# Side-chain replacements in a minibinder against a pyridoxamine 5'-phosphate oxidase domain protein

The target is a pyridoxamine 5'-phosphate oxidase N-terminal domain-containing protein from the Parcubacteria group.

Target sequence: MNTQIQALLDKENVGVLSVLLPDGSPHVSAMHYSYSAEPFRIFVQTALPTNKTWHFERDGDTVKGAFVVGLSENDWVTLQVRGDVSLVRDPARLEEITKIHYAKFPHAEEYRDSGNVFLEIVPNWSRYSDFKTKPKTVIRHIGE

Starting binder sequence: DDDDDDDDDFDRALRLAQEAVEAVLAKYDDDDDFDVSFSFRLYETPDGMTLTFRFEFRRGGKTSVFEIEFFWDRDRDRS

Predicted complex (target, then binder):
Amino acid sequence: MNTQIQALLDKENVGVLSVLLPDGSPHVSAMHYSYSAEPFRIFVQTALPTNKTWHFERDGDTVKGAFVVGLSENDWVTLQVRGDVSLVRDPARLEEITKIHYAKFPHAEEYRDSGNVFLEIVPNWSRYSDFKTKPKTVIRHIGE
Amino acid sequence: DDDDDDDDDFDRALRLAQEAVEAVLAKYDDDDDFDVSFSFRLYETPDGMTLTFRFEFRRGGKTSVFEIEFFWDRDRDRS
């Protein structure tokens, strides 16, 4: 992963997740996130959506989603991500993700047993933009 | 090095491109169908100058693209 992208992801705590609901409408939420660099993955802890909003009936079910980091109007640095969003069900994967997430947000562990779940975003498209520097820089990745 | 400031932008772009290529090559090391295309474009418009590095990585009919673009605005560099 590019070092400028890692610096942004390490600096920020909050990003915005959008997912496509079963009825085709977008749903948008601001949330704390963590990430892994290799492979690139984004993790969020959230309350499990009702069957009215999200639908993860089986292992491997995904919804289309997007994620954005870098919301400061003064920094002019953003990372936009598109990919597949899934519910983390595998206990071993959950252990890996919770180690990463609670290292970044130690207080979030208080909500571990409150019915909260983890979502994993698997990117297949990203765009990093830094428009504050000269020259302006855009880094794009399309594909896995 | 105070004397080579203009070269830093191109060197940074080349390092980013090299890092992307190395990461993809490590991922697909054992795949006989793996292929890499590289293109470099430098062009000028009324609004400024653009330098683009583009890599296409192809494996088994799937394509991944990594692209780094630098843009210099003409009006922002008056001093």
């Amino acid at each position: 992963m590019n070092t400028q992208i890692q610096a942004l992801l390490d600096k920020e705590n909050v990003g915005v997740l959008s997912v496509l609901l079963p009825d085709g409408s977008p749903h948008v939420s601001a949330m704390h996130y963590s990430y892994s660099a290799e492979p690139f993955r984004i993790f969020v802890q959230t309350a499990l959506p009702t069957n009215k909003t999200w639908h993860f009936e089986r292992d491997g079910d995904t919804v289309k989603g997007a994620f954005v980091v870098g919301l400061s109007e003064n920094d002019w640095v953003t990372l936009q991500v598109r990919g597949d969003v899934s519910l983390v069900r595998d206990p071993a994967r959950l252990e890996e993700i919770t180690k990463i997430h609670y290292a970044k947000f130690p207080h979030a562990e208080e909500y571990r047993d409150s019915g909260n779940v983890f979502l994993e975003i698997v990117p297949n498209w990203s765009r990093y933009s830094d428009f504050k520097t000269k020259p302006k820089t855009v880094i794009r990745h399309i594909g896995e | 090095d105070d004397d080579d400031d203009d070269d830093d932008d191109f060197d940074r772009a080349l390092r980013l491109a090299q890092e992307a290529v190395e990461a993809v090559l490590a991922k697909y090391d054992d795949d006989d169908d793996f292929d890499v295309s590289f293109s470099f474009r430098l062009y000028e418009t009324p609004d400024g100058m653009t330098l683009t590095f583009r890599f296409e990585f192809r494996r088994g009919g799937k394509t991944s693209v990594f692209e780094i673009e630098f843009f210099w605005d003409r009006d922002r560099d008056r001093s």

None of these binders has been made or assayed, and all structures and binding effects are computed predictions.

## The first helix and third strand

The first variant introduces A23N and V65I into the starting binder, which serves as the template until a variant surpasses it. A23, in the first helix, has no stable target contact, while V65, in the third strand, forms a backbone hydrogen bond with target I142. The binder bearing both replacements is predicted to stick better and becomes the template. N23 hydrogen-bonds to the backbone of target M1, binder E19 now engages target N2 and T3, and I65 keeps the strand pairing. The gain may come from anchoring the helix to the target's N-terminus.

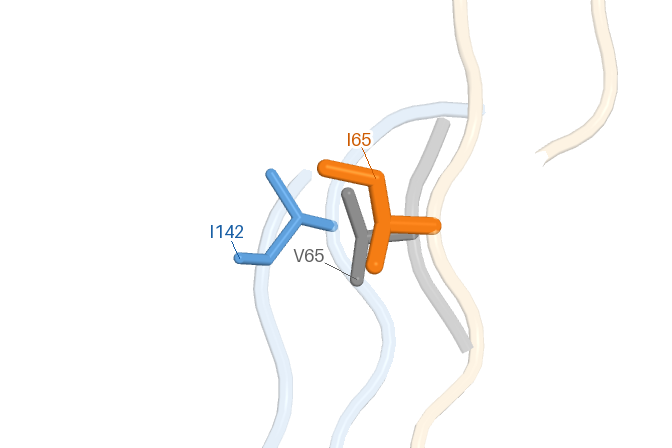
V65I beside target I142, with the old side chain in gray, the new one in orange and target residues in blue. Only one of the repeated predictions is pictured each time, with dashes for its possible hydrogen bonds; some don't hold up in repeat predictions, and the text doesn't count them.

D5S alters a loop residue with no lasting target contact, and F71P alters a strand residue whose backbone bonds to target K136. In comparison to the template, this variant shows a predicted loss of affinity. No reliable binding arrangement emerges. Proline lacks an amide hydrogen and fits poorly in strands, so it probably disrupts the pairing.

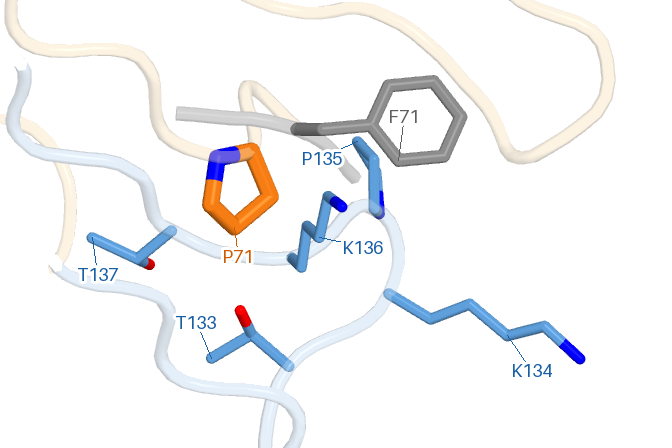
F71P with target residues T133 through T137.

The next variant combines E19L and F70Y. E19 hydrogen-bonds to target N2 and T3, and F70 rests against target P135 and T137. Engineered into the template, the pair greatly loosens predicted binding, leaving the complex poorly defined. Leucine cannot make glutamate's side-chain hydrogen bonds, although the added tyrosine hydroxyl could also interfere.

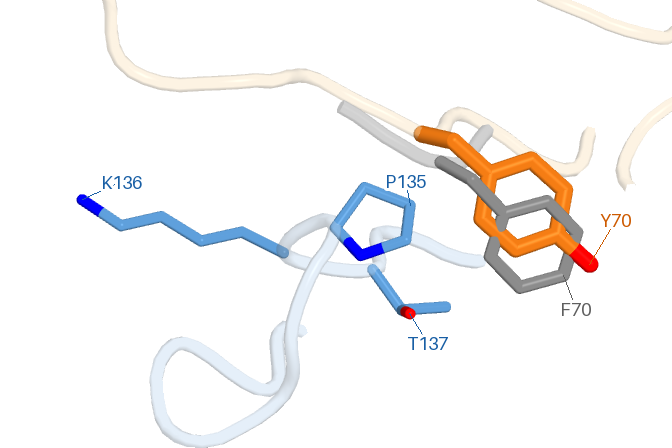
F70Y with target P135, K136 and T137.

I65M and E67D alter strand residues that pair with target I142 and R140, respectively; E67 also forms a salt bridge with R140. This binder is expected to stick less well than the template. The backbone pairing survives, but the salt bridge disappears, as does a hydrogen bond from binder S64 to target H141. Aspartate may be too short to hold the arginine, and methionine lacks the β-branching that favors strands.

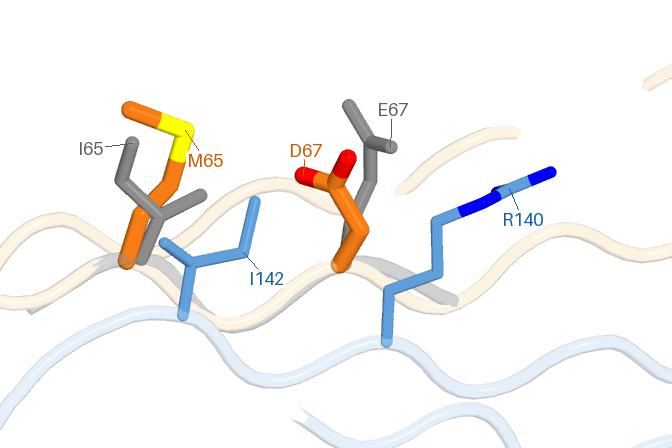
E67D and I65M with target R140 and I142.

E19K reverses the charge facing target N2 and T3, while S64R replaces a serine hydrogen-bonded to target H141 and the backbone of I142. The variant shows lower computed affinity than the template. R64 gains a salt bridge with target E144, but K19 only grazes T3 and binder N23 releases target M1. The new ion pair apparently cannot make up for the lost hydrogen bonds.

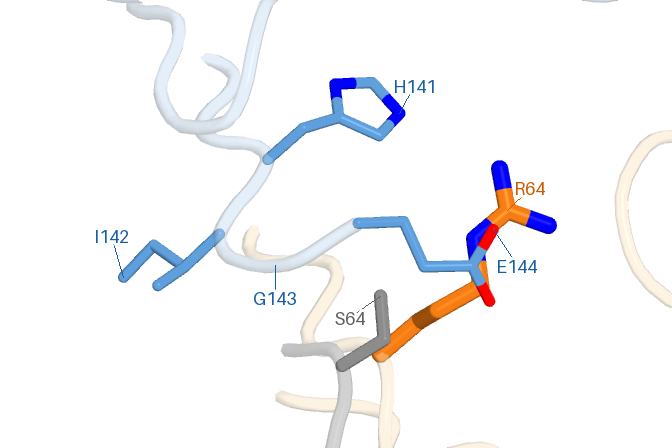
S64R with target H141, I142, G143 and E144.

## Around target K134 to R140

D73E lengthens a strand residue salt-bridged to target K136, and R76E reverses the charge of a loop residue that brushes target K134. Together they roughly preserve predicted binding, and the template stays unchanged. E73 keeps the salt bridge and lies against K136, while E76 makes no stable contact. The flexible lysine seems to accept either acid.

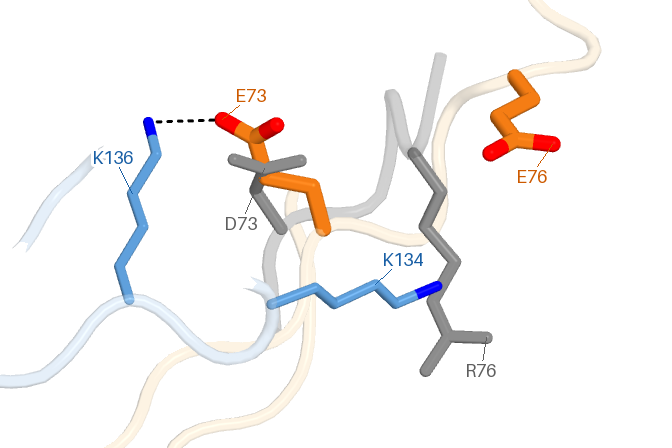
D73E and R76E with target K134 and K136.

D9S shortens a helix residue touching target P135, and F70Q removes the ring lying against target P135 and T137. The binder bearing both is predicted to stick about as well as the template and is not carried forward. S9 loses its contact, whereas Q70 still reaches P135. An aromatic ring therefore appears dispensable at position 70, at least alongside S9.

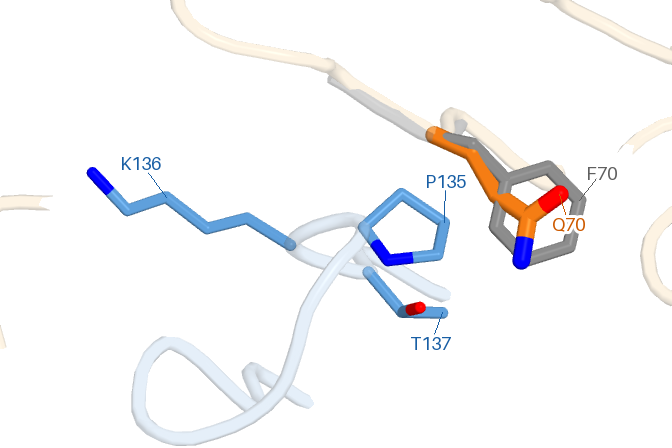
F70Q with target P135, K136 and T137.

D9G and R12K both fall in the helix, where D9 touches target P135 and R12 hydrogen-bonds to that proline's backbone. Modelled affinity is essentially unchanged, and the template is retained. G9 scarcely reaches P135, K12 bonds to target T133 instead, and binder N23 lies less closely against target M1. This end of the helix seems able to exchange one polar contact for another.

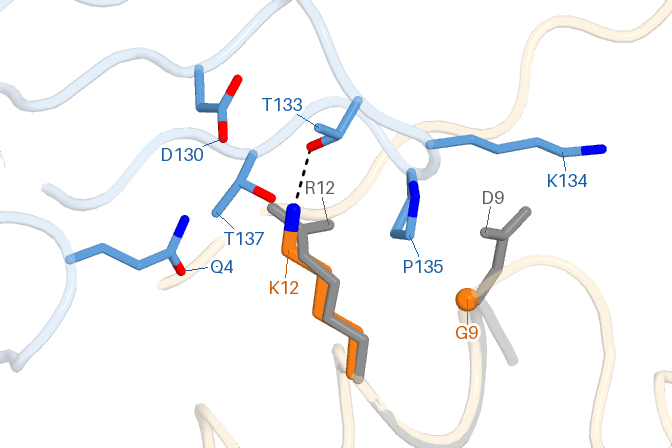
R12K and D9G with target residues including T133, K134 and P135.

E67Y and E69F put aromatic rings in place of glutamates that form salt bridges with target R140 and pair with the backbones of target R140 and V138, respectively. The replacements sharply loosen predicted binding. The variant finds no dependable position on the target. Lost charge complementarity is a plausible cause, perhaps compounded by the bulk of the rings.

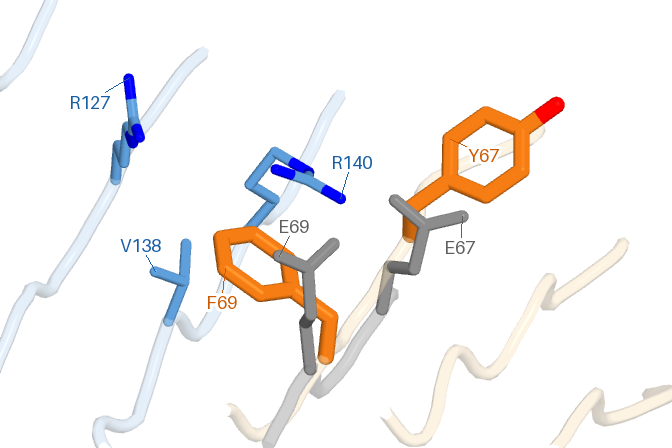
E69F and E67Y, overlaid on the earlier design's pose, with target R127, V138 and R140.

D5Y changes a loop residue without stable target contacts, and E69K changes a salt-bridge partner of target R140. This binder is expected to stick less well than the template. Y5 remains disengaged, and K69 keeps its backbone bond to target V138 but loses the salt bridge. Binder S64 also trades its bond to target H141 for contact with target G143. Repulsion between K69 and R140 probably contributes.

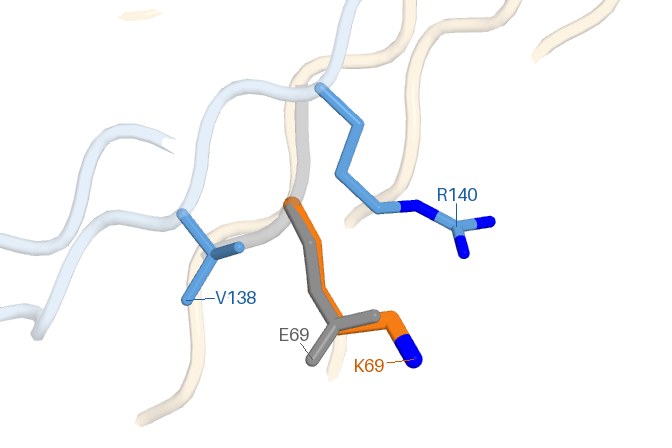
E69K with target V138 and R140.

D9N neutralizes the helix residue beside target P135, while F70G removes the side chain covering target P135 and T137. In comparison to the template, the variant shows a large predicted loss of affinity. Its placement on the target becomes uncertain. Since position 9 tolerates serine and glycine in other variants, G70 is the likelier cause: it offers no side-chain surface and makes the strand more flexible.

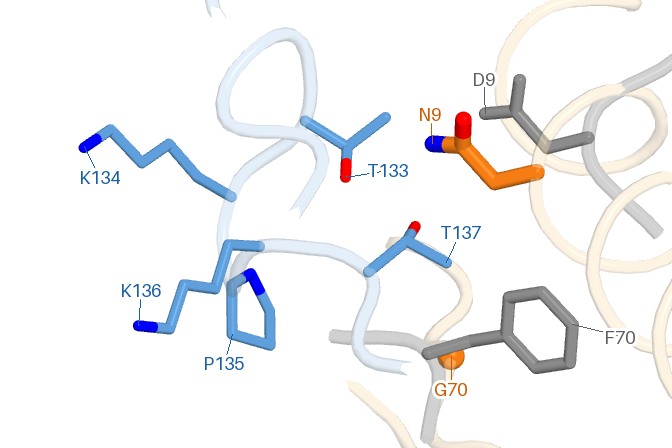
F70G and D9N with target residues T133 through T137.

## The helix face and adjoining strand

L16I alters a helix residue contacting target Q4, and F66Y alters a strand residue contacting target I139 and H141. Engineered into the template, the pair tightens predicted binding and is carried forward. I16 keeps Q4, reaches I139 and forms a backbone hydrogen bond to target N2, while Y66 stays against H141. The helix may be better seated, though neither replacement is tested alone.

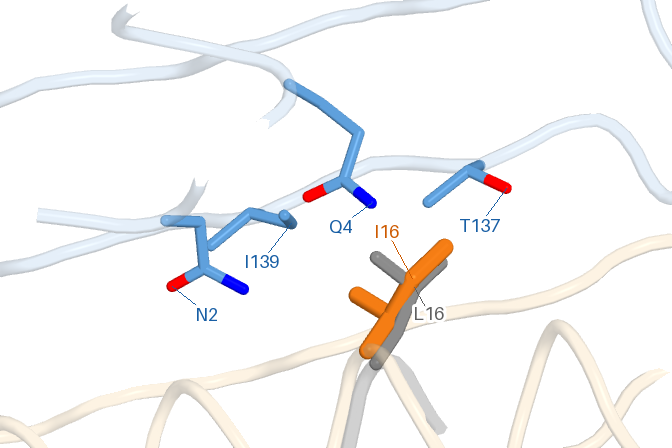
L16I with target N2, Q4, T137 and I139.

D9Q and L14F come next. In the current template, D9 touches target K134 and P135 and forms a salt bridge with the lysine, while L14, also in the helix, has no stable target contact. The binder bearing both is predicted to stick better and becomes the template. Q9 touches the same residues without the salt bridge, F14 stays off the target, and binder W72 loses contact with K134. These contacts do not explain the gain, which might arise within the binder's fold.

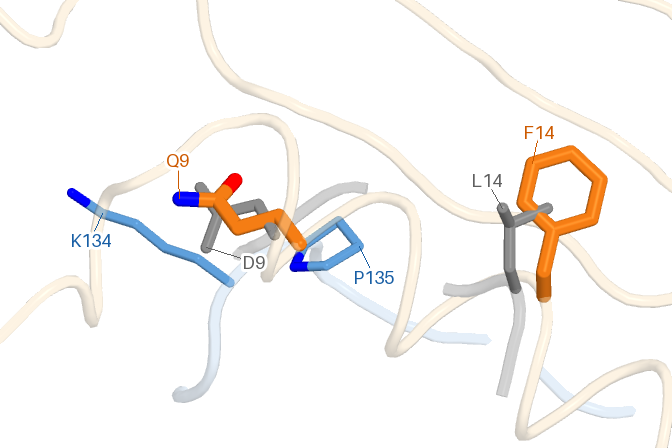
D9Q and L14F with target K134 and P135.

The next variant carries Q9K, Y66F and E69M. Q9 touches target K134 and P135, Y66 lies against target I139 and H141, and E69 pairs with target V138, though it no longer shows a salt bridge. Computed affinity falls far below the template's. F66 keeps its contacts and M69 adds contact with V138 and target R140, but K9 largely withdraws and binder I16 loses its bond to target N2. Placing lysine near K134 and removing an acid near R140 may both be unfavorable.

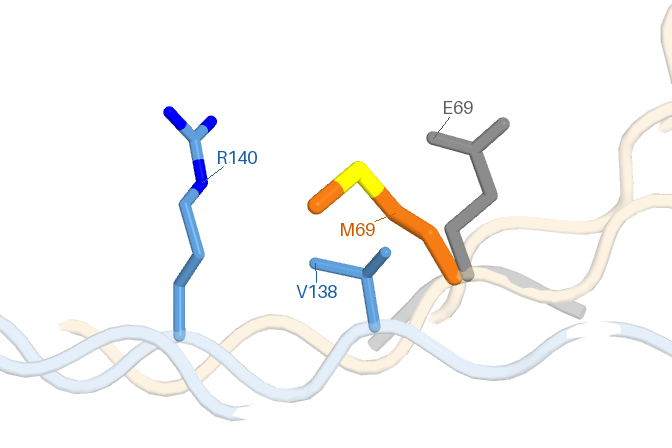
E69M with target V138 and R140.

E19M replaces the glutamate contacting target N2 and hydrogen-bonded to target T3, and E67K reverses the charge of the residue paired with target R140. Together they greatly loosen predicted binding, and no well-defined complex results. Methionine cannot reproduce the polar anchor, and lysine probably repels the arginine, so either could be responsible.

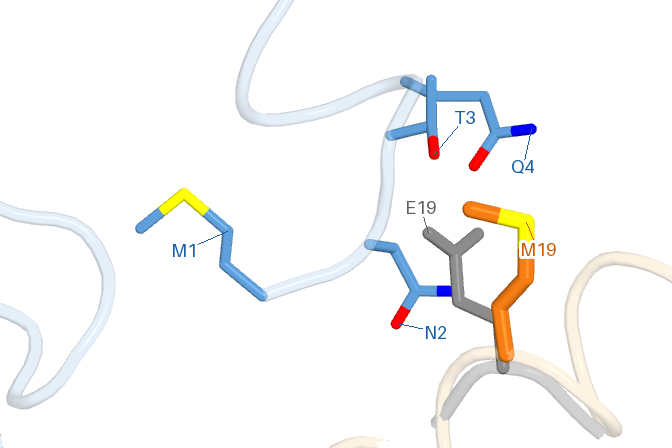
E19M, overlaid on the earlier design's pose, with target M1, N2, T3 and Q4.

E19L, N23K and E69R replace residues that engage target N2 and T3, the backbone of target M1, and the backbone of target V138, respectively. This binder is expected to stick far less well than the template. Its binding mode is unresolved. The replacements likely disturb the helix anchor while placing a positive charge near target R140.

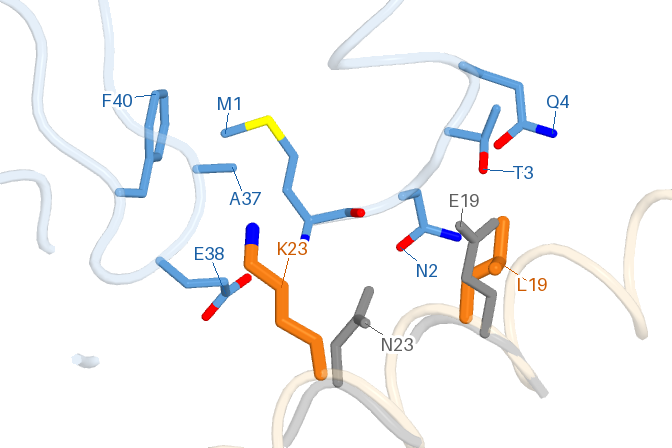
E19L and N23K, overlaid on the earlier design's pose, with target residues including M1, N2, T3 and E38.

Q9F places a ring where glutamine touches target K134 and P135, and I65L alters the residue paired with target I142. The variant shows a large predicted loss of affinity. F9 retains only P135, and L65 keeps its pairing and adds contact with I142. Binder I16 releases target N2 and Q4, although binder E19 gains a hydrogen bond to N2. The ring may displace the helix, or the strand may suffer from losing β-branching.

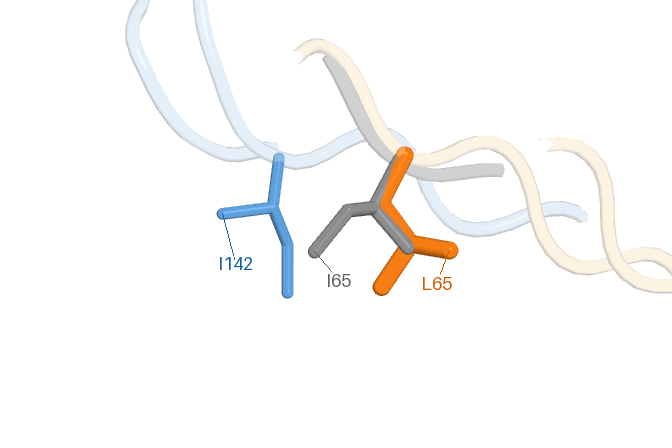
I65L beside target I142.

D4M changes a loop residue with no stable contact, and F70E introduces an acid where the ring meets target P135 and T137. In the model, the pair loosens binding markedly. M4 stays disengaged, E70 keeps both neighbors, and binder Y66 gains a hydrogen bond to target H141. However, binder Q9 releases target K134 and binder I16 releases target N2 and Q4. Because glutamine is tolerated at position 70 in an earlier template, the charge may be what unsettles the helix.

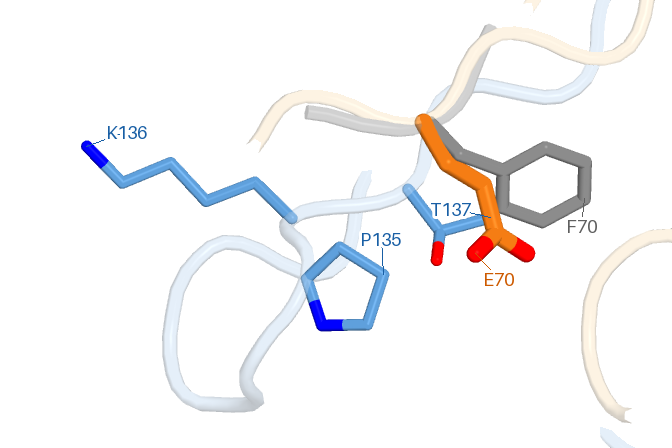
F70E with target P135, K136 and T137.

D2A and D6L remove acids without stable target contacts from the opening loop and the helix, while A20V enlarges a helix residue that grazes target N2. The binder bearing all three is predicted to stick better and becomes the template. A2 and L6 remain disengaged, and V20 still only grazes N2. Elsewhere, binder R12 hydrogen-bonds to the backbone of target K134, binder W72 regains contact with that lysine, and binder E19 bonds to N2. The benefit appears indirect, perhaps through a slight repositioning of the helix.

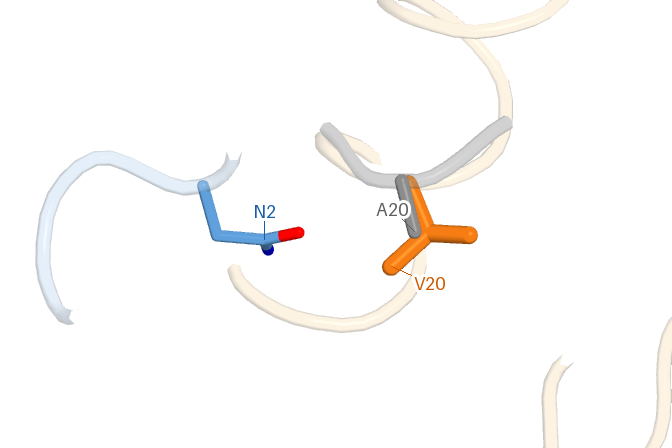
A20V beside target N2.

## What the predictions favor

This last template is the best design overall, with far stronger predicted binding than the starting binder and a confidently modelled interface. It carries D2A, D6L, D9Q, L14F, L16I, A20V, A23N, V65I and F66Y.

Final binder sequence: DADDDLDDQFDRAFRIAQEVVENVLAKYDDDDDFDVSFSFRLYETPDGMTLTFRFEFRRGGKTSIYEIEFFWDRDRDRS

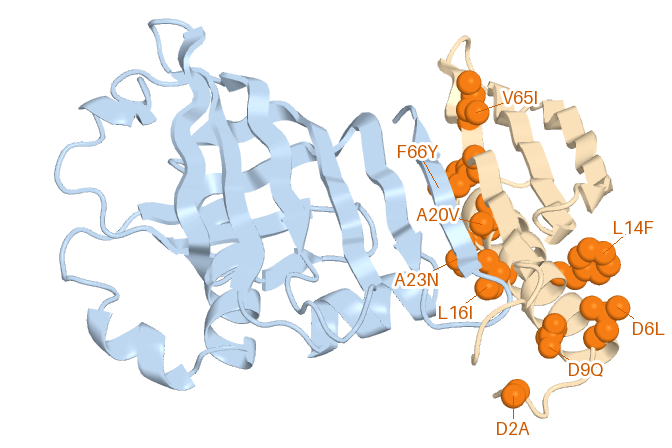
The final complex, with the target in pale blue, the binder in pale orange and side chains that differ from the start as orange spheres.

Although no replacement is tested singly, the predictions favor a continuous strand whose positions 65, 67, 69 and 71 pair with the backbones of target I142, R140, V138 and K136. They favor a β-branched residue at 65 and glutamates at 67 and 69, near target R140, even though the final model lacks those salt bridges. Binder S64 and Y66 meet target H141, I68 covers target I139, and W72 lies against target K134 and P135. Position 70 accepts phenylalanine or glutamine beside P135, and position 73 accepts either acid opposite target K136.

On the helix, the predictions favor I16 against target Q4 and I139, with E19 and N23 hydrogen-bonded to the target's N-terminal residues. Binder Q9 and R12 engage target K134, and binder K27 forms a salt bridge with target E38. The replacements to avoid are those found in variants with weaker predicted binding, chiefly proline at 71, glycine or glutamate at 70, lysine or phenylalanine at 9, basic or aromatic residues at 67 and 69, and nonpolar or basic residues at 19.